# Fitting an antibody Fv to an acidic patch on a DUF4279 protein

The most distinctive residue of the site was a glutamate on a loop just beyond a short acidic helix, with both a lysine and a glutamate of the antibody's light chain nearby. It belonged to the target, a DUF4279 domain-containing protein from Alphaproteobacteria.

Target sequence: MVEVRFTAASLRIIGEDLNVEEITSLLEVAPHRAMNKGDVEERPNGQKVVSRTGIWSRKVDRSSPANLDAQIAELLEPLPQNLSVWQLLTKRFRTEVFCGAFMLEGNEGLGLNPETLLALGSRGIALELDIYGPERTDHIAPLPHEFN

Starting antibody Fv: VH: DVQLQESGPSLVKPSQTLSLTCSVTGDSIKDGLWSWIRKFPGNRLEYMGYVSYNGNTKYNPSLKSRISITRDTSKNQYYLDLNSVTTEDTATYYCANSVYIYWGQGTLVTVSA VL: DIVLTQSPATLSVTPGNSVSLSCRASQSVDQALHWYQQKSHESPRLLIKAADMLESGIPSRFSGSGSGTDFTLSINSVETEDFGMYFCQQIKKSPLTFGGGTKLEIK

Backbone model:
Amino acid sequence: MVEVRFTAASLRIIGEDLNVEEITSLLEVAPHRAMNKGDVEERPNGQKVVSRTGIWSRKVDRSSPANLDAQIAELLEPLPQNLSVWQLLTKRFRTEVFCGAFMLEGNEGLGLNPETLLALGSRGIALELDIYGPERTDHIAPLPHEFN
Amino acid sequence: DVQLQESGPSLVKPSQTLSLTCSVTGDSIKDGLWSWIRKFPGNRLEYMGYVSYNGNTKYNPSLKSRISITRDTSKNQYYLDLNSVTTEDTATYYCANSVYIYWGQGTLVTVSA
Amino acid sequence: DIVLTQSPATLSVTPGNSVSLSCRASQSVDQALHWYQQKSHESPRLLIKAADMLESGIPSRFSGSGSGTDFTLSINSVETEDFGMYFCQQIKKSPLTFGGGTKLEIK
């Protein structure tokens, strides 16, 4: 298995009817980003964007070399271990770990330990991967804002 | 541990602005959501609104034209301004954190001539 | 706005007996309902989050149940320290709203 260039990871809870106060209260941890539908967010370039959905998220630092297992463990560590909390969230909201994997070579692999898969699976958290091939600066879009 | 403490005048005249400060220790207001709640005589509670980590606010629509919640992250304080008060605004005012676990002690504000 | 109706308004009980307090919502709030206790001269104290999840440090004699529009706070074997006001709060939809409260008093 070859090393990827780096990995990024965030936990996201998404839904039209999401109330940021409810999610924060249930999880008992402050979000890094949280928007109700219709909230205004100012981008670094000064542009104002109206959120089209509710979102609650936390992220961890990028890892180079790639280490999604450690990143996912760090995302989950401060959050409730009580599965009833996660059942409430996943019943009502899309709940996922969103990962970016940035490859050094075109045939690189990426693996997750059974313990990581169990931690996500037992909580009902989906894994979403966005895999980028070897970088050509004039052909690669800027990173999505959820990885910044 | 996190502590919140309200401060401000206990008496405000009708038509004036009620201004309160919440001082926060043990946590940073750069994170989370920071709320104001009030309790009227007769034990009715009213959620007033919050200011969030990025300065966004959400207000009870019944107060939207009169309420402003702001913050000063350098002082770790956030504020309530309620304009054009009447005797109906007489209440005990609480600040509370985003998970409603930590509340201030409350400060009674009386609006009377 | 979502109206929360608490009943009874006042509940008199002898210590050692068990009680149930009701909170009814005007529309479904799923499980997005908190319960608070407020004793005289104190701030509200979160007891139960999400209808049935007991907060850390709250005695196990407290429990919550319900979903949708009908919610119950139960206190098994009331102690003298439990007397005071009890409020429910919905957190599903802005503006957040509280019930009118139930006063628990000694019989």
């Amino acid at each position: 298995m070859v090393e990827v260039r780096f990995t990024a990871a965030s936990l996201r809870i998404i839904g039209e009817d999401l109330n940021v106060e409810e999610i924060t209260s249930l999880l008992e941890v402050a979000p890094h980003r949280a928007m109700n539908k219709g909230d205004v967010e100012e981008r670094p370039n000064g542009q104002k964007v109206v959120s089209r959905t509710g979102i609650w998220s936390r992220k961890v630092d990028r890892s180079s070399p790639a280490n999604l297992d450690a990143q996912i463990a760090e995302l989950l560590e401060p959050l409730p271990q009580n599965l009833s909390v996660w059942q409430l969230l996943t019943k009502r909201f899309r709940t996922e770990v969103f990962c970016g994997a940035f490859m050094l070579e075109g045939n690189e692999g990426l693996g997750l330990n059974p313990e990581t898969l169990l931690a996500l699976g037992s909580r009902g958290i989906a894994l979403e991967l966005d895999i980028y091939g070897p970088e050509r600066t004039d052909h690669i879009a800027p990173l999505p804002h959820e990885f910044n | 541990d996190v502590q919140l403490q309200e401060s401000g005048p206990s008496l405000v005249k009708p038509s004036q602005t009620l201004s309160l400060t919440c001082s926060v220790t043990g946590d940073s207001i750069k994170d989370g959501l920071w709320s104001w709640i009030r309790k009227f005589p007769g034990n009715r509670l009213e959620y007033m609104g919050y200011v969030s980590y990025n300065g966004n606010t959400k207000y009870n629509p019944s107060l939207k034209s009169r309420i402003s919640i702001t913050r000063d992250t350098s002082k770790n304080q956030y504020y309530l301004d309620l304009n054009s008060v009447t005797t109906e605004d007489t209440a005990t005012y609480y600040c509370a954190n985003s998970v409603y676990i930590y509340w201030g002690q409350g400060t009674l504000v009386t609006v009377s001539a | 706005d979502i109206v929360l109706t608490q009943s009874p308004a006042t509940l008199s009980v002898t210590p050692g007996n068990s009680v149930s307090l009701s909170c009814r919502a005007s529309q479904s709030v799923d499980q997005a309902l908190h319960w608070y206790q407020q004793k005289s001269h104190e701030s509200p104290r979160l007891l139960i989050k999400a209808a049935d999840m007991l907060e850390s440090g709250i005695p196990s004699r407290f429990s919550g149940s319900g979903s949708g529009t009908d919610f119950t706070l139960s206190i098994n074997s009331v102690e003298t320290e439990d007397f005071g006001m009890y409020f429910c709060q919905q957190i599903k939809k802005s503006p957040l709203t509280f019930g009118g409260g139930t006063k628990l008093e000694i019989k």

Every complex described here was modeled, and every outcome was predicted from those models rather than measured. Residues are numbered sequentially along each chain, not by an antibody convention, and binder residues are marked heavy or light.

The loop glutamate was target Glu28. On the preceding helix, target Glu21 lay among heavy Leu33, several heavy-chain tyrosines and light Leu96, while target Glu22 met light Ala32 and light Ile91. A second target helix presented Ser84, Val85, Leu88 and Arg92 to the light chain. Each mutant was made from the best design so far, called the parent, and compared with it.

## 1. Light lysine 93 to threonine

Swapping light lysine 93 to threonine was predicted to be neutral, and the parent was retained. This CDR-L3 position only grazed target Asn19 with either side chain. Neighboring light Lys92 gained a backbone hydrogen bond to the same asparagine, without evident benefit. The lysine's length and charge probably contributed little at such a peripheral position.

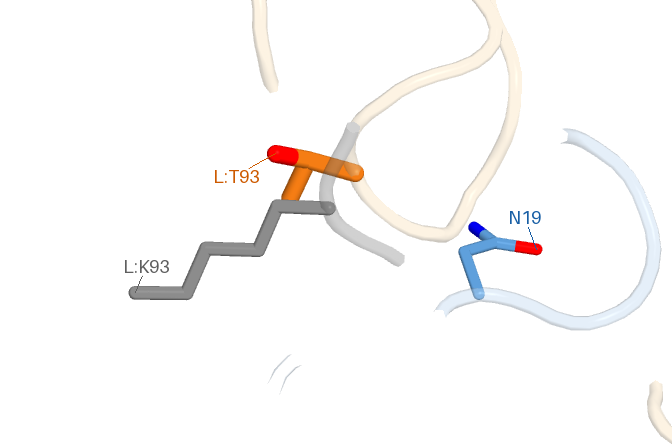
Light lysine 93 to threonine beside target Asn19, with the old side chain in gray, the new one in orange and the target in blue. Dashes in these pictures mark polar contacts in a single prediction; the description keeps to bonds found in a majority of the models.

## 2. Light alanine 32 to phenylalanine and lysine 49 to tryptophan

The mutant combining light alanine 32 to phenylalanine with light lysine 49 to tryptophan was far less likely to bind, by the model, and was discarded. In the parent, light Ala32 of CDR-L1 rested against target Glu22. Light Lys49, a framework residue, formed a salt bridge with target Glu28 and a hydrogen bond to the backbone of target Leu26.

The mutant could not be placed reliably on the target, so its contacts were unknown. Tryptophan cannot form that salt bridge, and the large rings may have crowded the helix, but the effects of the two swaps could not be separated.

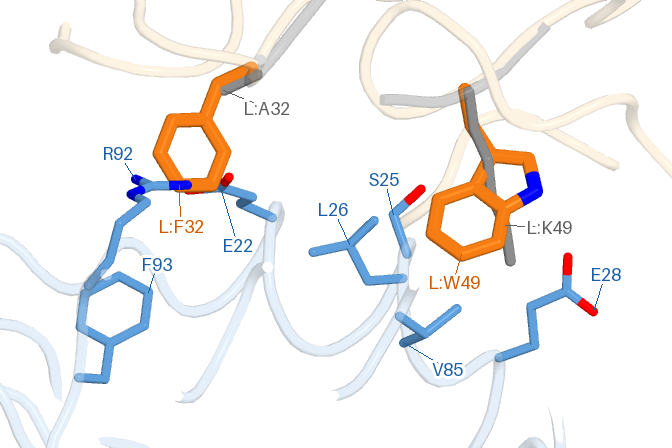
Light alanine 32 to phenylalanine and lysine 49 to tryptophan, superimposed on the parent's pose near target Glu22, Ser25, Leu26, Glu28 and Arg92.

## 3. Heavy tyrosine 53 to glutamine

Changing heavy tyrosine 53 to glutamine gave a predicted gain, and this mutant became the parent. The tyrosine, in CDR-H2, had lain against target Arg33 and hydrogen-bonded to the backbone of target Ala34. Glutamine preserved both interactions and added a hydrogen bond to target Glu41. Its flexible amide can both donate and accept hydrogen bonds, which plausibly suited this polar strand.

CDR-H1 also engaged, with heavy Asp31 meeting target His32, and heavy Gly32 and Leu33 meeting target Pro31. Meanwhile, heavy Asn56 lost its bond to the backbone of target Val40, and light Gln31 eased away from target Leu88.

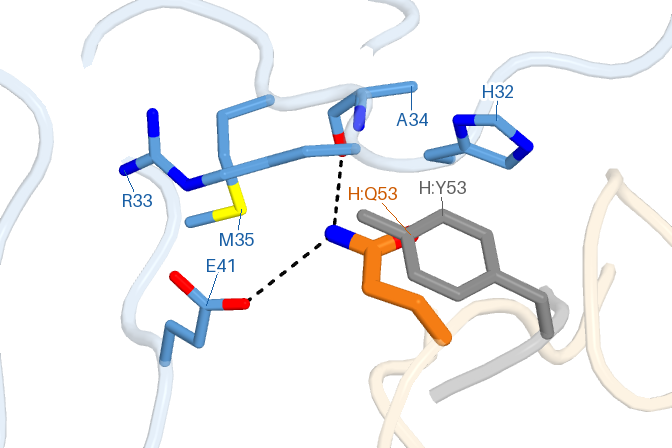
Heavy tyrosine 53 to glutamine, with target His32, Arg33, Ala34, Met35 and Glu41.

## 4. Heavy valine 99 to arginine and light glutamine 31 to glycine

Heavy valine 99 to arginine, together with light glutamine 31 to glycine, underperformed severely in silico and was not kept. The CDR-H3 valine had nestled against target Thr24, Ser25 and Glu28. Arginine instead lay along target Glu28 and Val29 and hydrogen-bonded to the glutamate's backbone, forming no salt bridge despite the opposite charges. The recently acquired CDR-H1 contacts with target Pro31 and His32 disappeared, although heavy Asn56 and Ser98 gained contacts.

Light position 31 was only marginally in touch with target Leu88 before and after. Arginine may have been too long for its space, or glycine may have loosened CDR-L1.

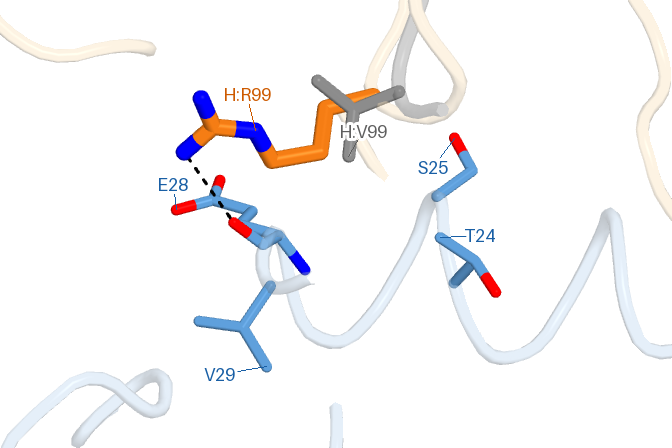
Heavy valine 99 to arginine, with target Thr24, Ser25, Glu28 and Val29.

## 5. Heavy leucine 33 to serine

A large predicted loss followed the swap of heavy leucine 33 to serine, so the parent stood. This CDR-H1 leucine had pressed against target Thr24 and Pro31, and with serine the model found no dependable arrangement of the complex. Because the swap was made alone, the loss could be assigned to this position. A small hydroxyl side chain presumably could not replace leucine's nonpolar bulk between helix and loop.

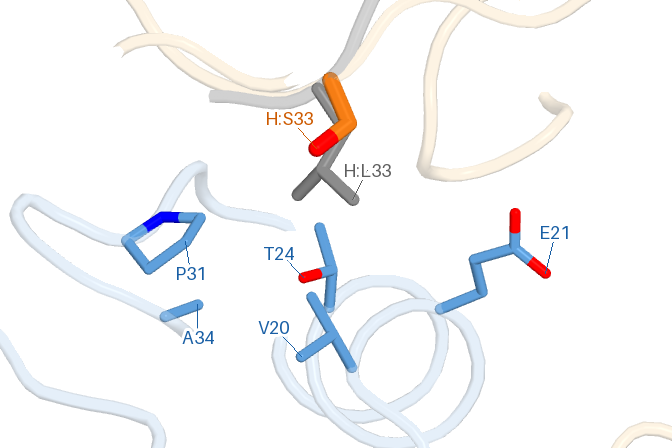
Heavy leucine 33 to serine, with target Val20, Glu21, Thr24, Pro31 and Ala34.

## 6. Heavy tyrosine 100 to lysine and light leucine 96 to valine

The mutant carrying heavy tyrosine 100 to lysine and light leucine 96 to valine outperformed the parent in silico and replaced it. The CDR-H3 tyrosine had by now only a glancing contact with target Glu21, and the lysine had an equally faint one with target Glu28. In CDR-L3, valine sat against target Glu21 as leucine had.

Elsewhere, heavy Gln53 gained a hydrogen bond to the backbone of target Pro31, and light Asp30 and Gln31 settled against target Arg92 and Leu88, respectively. CDR-H1 gave up its contacts with target Pro31 and His32. Positive charge near an acidic surface may have helped, as may a small reseating of the Fv, but neither swap was tested alone.

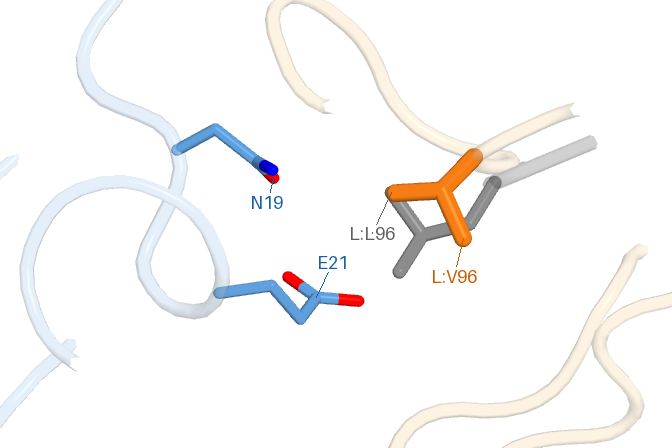
Light leucine 96 to valine, with target Asn19 and Glu21.

## 7. Light lysine 49 to isoleucine

Swapping light lysine 49 to isoleucine was predicted to be strongly deleterious, and the lysine stayed. It had paired with target Glu28 and donated a hydrogen bond to the backbone of target Ser25. Isoleucine merely brushed these residues and target Leu26. New contacts from heavy Leu33 and Tyr47 to target Glu21 did not compensate, and light Val96 lost its hold on that residue.

The end of a helix exposes backbone carbonyls, and here a carboxylate lay beside them. Lysine's long, positively charged side chain appeared to serve both kinds of oxygen, as a branched hydrocarbon could not.

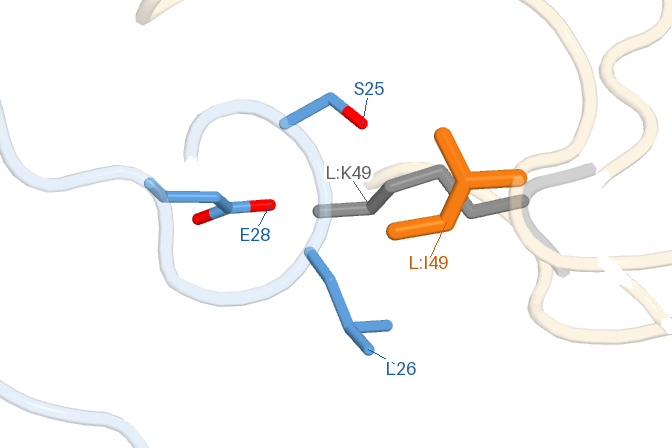
Light lysine 49 to isoleucine, with target Ser25, Leu26 and Glu28.

## 8. Light valine 96 to alanine

Light valine 96 to alanine made no appreciable difference in silico, so valine was carried forward. The shorter side chain nearly lost touch with target Glu21, and the backbone of light Ile91 lost a hydrogen bond to target Asn19. However, heavy Leu33 and Tyr47 closed in on target Glu21, the tyrosine with a hydrogen bond. The neighbors around this glutamate seemed able to offset the missing bulk.

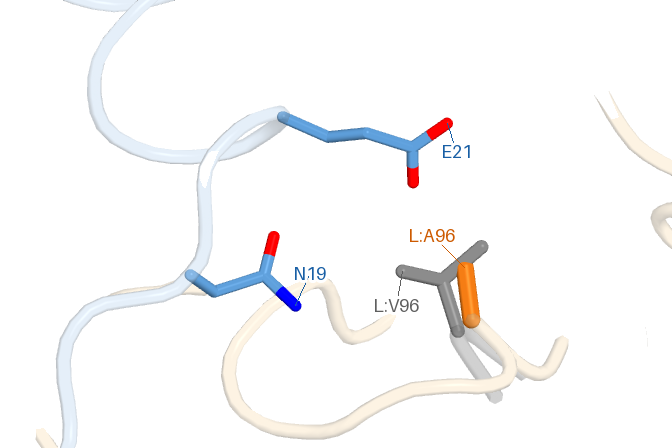
Light valine 96 to alanine, with target Asn19 and Glu21.

## 9. Heavy glycine 32 to glutamate

With heavy glycine 32 changed to glutamate, the mutant was about as likely to bind as the parent, by the model, and was not adopted. Both residues only skimmed target Ala30, and no other contacts changed. An added negative charge might have been costly against an acidic site, but this CDR-H1 side chain probably lay too far from the target's carboxylates to matter.

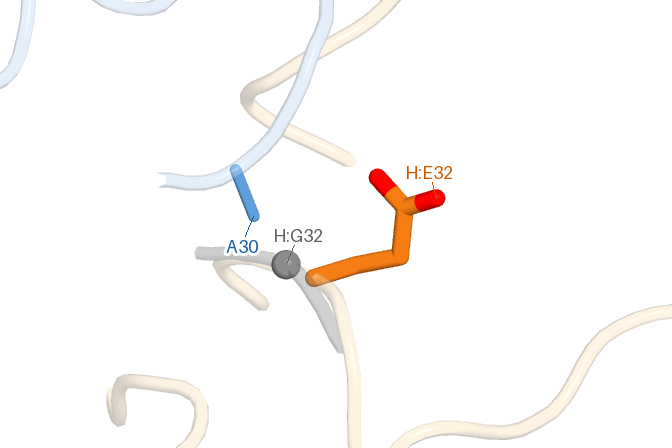
Heavy glycine 32 to glutamate, beside target Ala30.

## 10. Heavy leucine 33 to threonine

The swap of heavy leucine 33 to threonine produced a large predicted loss and was rejected. Leucine had leaned on target Thr24, whereas threonine made only a faint contact with target Glu21. The disturbance extended to the other chain, where light Ile91 lost its backbone bond to target Asn19 and light Val96 drew away from target Glu21. Like serine, threonine was probably too short and too polar for this position.

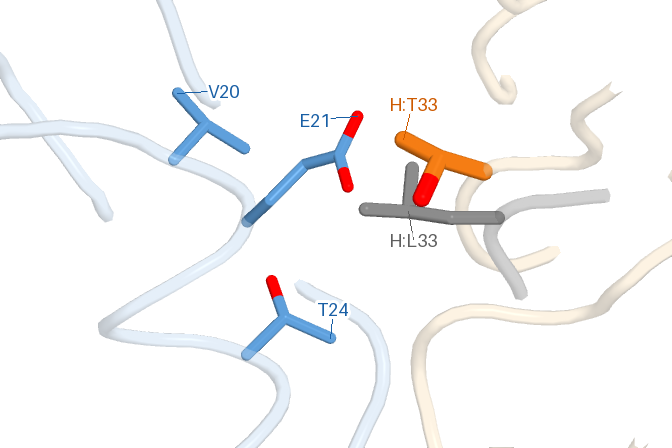
Heavy leucine 33 to threonine, with target Val20, Glu21 and Thr24.

## 11. Light aspartate 30 to tyrosine and glutamate 55 to methionine

Light aspartate 30 to tyrosine and light glutamate 55 to methionine were together predicted to be beneficial, and the mutant became the parent. In CDR-L1, tyrosine gave up the aspartate's salt bridge with target Arg92 but still lay against that residue, as aromatic rings often do with arginine. In CDR-L2, methionine removed a negative charge from beside target Glu28 while making little contact itself.

Light Lys49 added a hydrogen bond to the backbone of target Leu26, and light Lys92 no longer sat close to the similarly charged target Arg92. Relief of repulsion was a reasonable explanation, although the share due to each swap remained unknown.

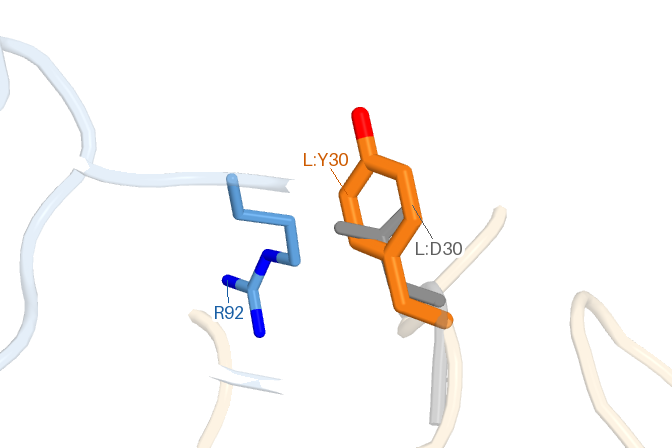
Light aspartate 30 to tyrosine, beside target Arg92.

## 12. Light alanine 50 to valine and isoleucine 91 to asparagine

Combining light alanine 50 to valine with light isoleucine 91 to asparagine left the Fv less likely to bind, by the model, and neither swap was kept. Locally, both added contacts. Valine in CDR-L2 reached target Leu88, which alanine had hardly touched. Asparagine in CDR-L3 preserved the interactions with target Asn19 and Glu22 and added a hydrogen bond to target Glu21.

The cost may have fallen on their neighbors, since light His34 lost its hydrogen bond to target Ser25 and light Met53 lost its contact with target Leu88.

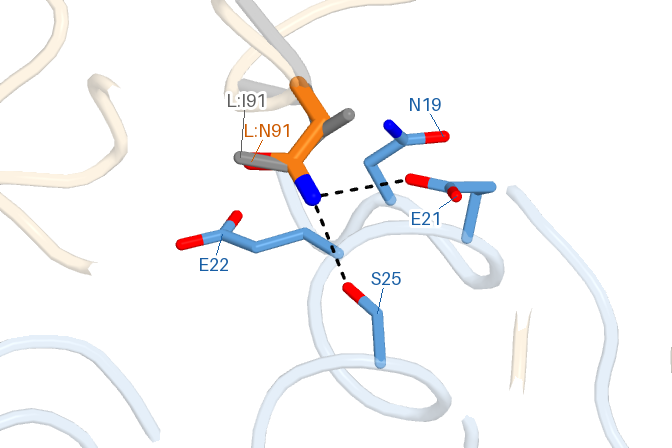
Light isoleucine 91 to asparagine, with target Asn19, Glu21, Glu22 and Ser25.

## 13. Heavy serine 98 to threonine and valine 99 to serine

Neither a predicted gain nor a loss came from heavy serine 98 to threonine with heavy valine 99 to serine, and the parent remained. Threonine fitted against target Glu21 and Thr24, where the original serine had scarcely reached the helix. The new serine at heavy position 99 kept the valine's contacts with target Glu28 and Val29 but not those with Thr24 and Ala30. Packing seemed to have shifted from one CDR-H3 position to the next with little net effect.

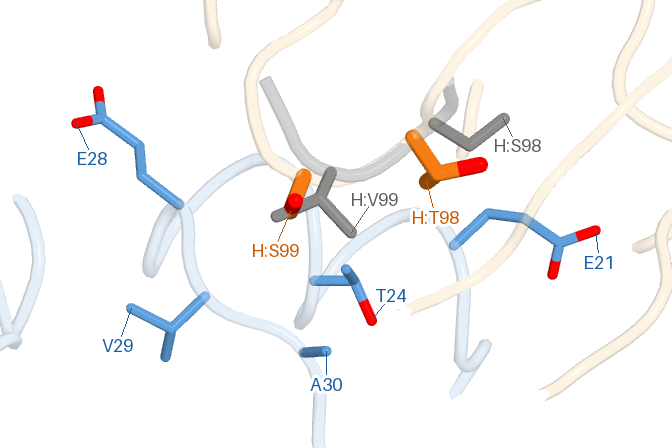
Heavy serine 98 to threonine and valine 99 to serine, with target Glu21, Thr24, Glu28, Val29 and Ala30.

## 14. Light alanine 32 to leucine and lysine 49 to asparagine

The mutant with light alanine 32 to leucine and light lysine 49 to asparagine underperformed by a wide margin in silico and was set aside. Leucine lay against target Leu26, whereas alanine had met target Glu22. Asparagine hydrogen-bonded to target Glu28 but reproduced neither the salt bridge nor the bonds to the backbone of target Ser25 and Leu26.

CDR-H2 also exchanged contacts, losing among others the salt bridge from heavy Lys58 to target Asp39. The result was consistent with a need for lysine's reach and charge, though the leucine could have contributed.

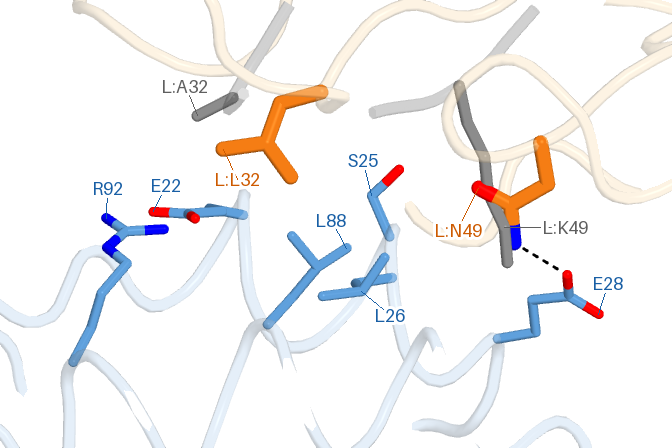
Light alanine 32 to leucine and lysine 49 to asparagine, with target Glu22, Ser25, Leu26, Glu28, Leu88 and Arg92.

## 15. Heavy leucine 33 to isoleucine and light alanine 32 to leucine

Heavy leucine 33 to isoleucine, paired with light alanine 32 to leucine, was predicted to be highly deleterious, and the parent was kept. Contacts at the swapped positions did not explain this: isoleucine retained target Glu21 and Thr24 and added Val20, while leucine retained target Glu22 and added Leu26.

Farther away, heavy Tyr50 gained a hydrogen bond to target Asn36, but heavy Lys58, light Met53 and light Ile91 lost their interactions with target Asp39, Leu88 and Asn19, respectively. Extra bulk or altered branching may have shifted the Fv on the helix.

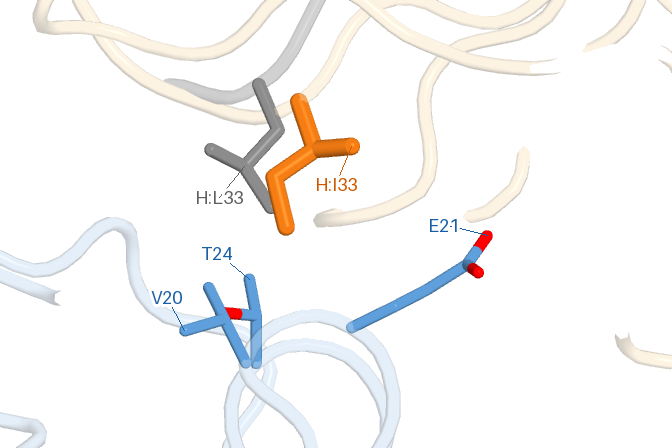
Heavy leucine 33 to isoleucine, with target Val20, Glu21 and Thr24.

## The final design

The best design was mutant 11, which far outperformed the starting Fv in silico. It carried heavy tyrosine 53 to glutamine, heavy tyrosine 100 to lysine, light aspartate 30 to tyrosine, light glutamate 55 to methionine and light leucine 96 to valine.

Final sequence: VH: DVQLQESGPSLVKPSQTLSLTCSVTGDSIKDGLWSWIRKFPGNRLEYMGYVSQNGNTKYNPSLKSRISITRDTSKNQYYLDLNSVTTEDTATYYCANSVKIYWGQGTLVTVSA VL: DIVLTQSPATLSVTPGNSVSLSCRASQSVYQALHWYQQKSHESPRLLIKAADMLMSGIPSRFSGSGSGTDFTLSINSVETEDFGMYFCQQIKKSPVTFGGGTKLEIK

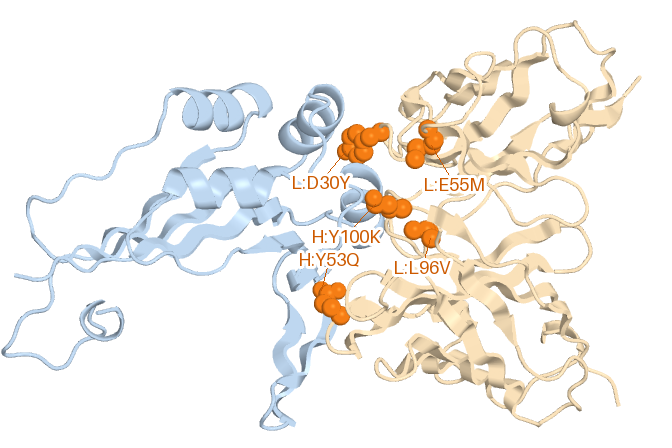
The final complex, with the target in pale blue, the binder in pale orange and side chains that differ from the start as orange spheres.

## What the target wanted from a binder

The predictions most clearly favored lysine at light position 49, reaching target Glu28 and the backbone at the helix end, and leucine at heavy position 33, against target Glu21 and Thr24. Single swaps at either position brought large predicted losses. At heavy position 53, the model preferred a flexible, hydrogen-bonding glutamine to tyrosine beside the target's strand. Light His34, Met53 and Ile91 and heavy Tyr50 and Lys58 supplied supporting contacts, although none was tested alone.

Paired swaps gave less certain guidance. The predictions favored light Tyr30 against target Arg92 together with uncharged light Met55 near target Glu28, and heavy Lys100 together with light Val96. They also leaned toward small side chains at light position 32 and heavy position 99, since every mutant that enlarged either fared much worse, though always with a second swap present. Light positions 93 and 96 and heavy position 32 tolerated the alternatives tried.

By the model, the changes to avoid were removing the charge and reach of light Lys49, placing a short polar residue at heavy position 33 and, more tentatively, adding bulk against the acidic helix or gaining a local contact at the expense of established ones nearby.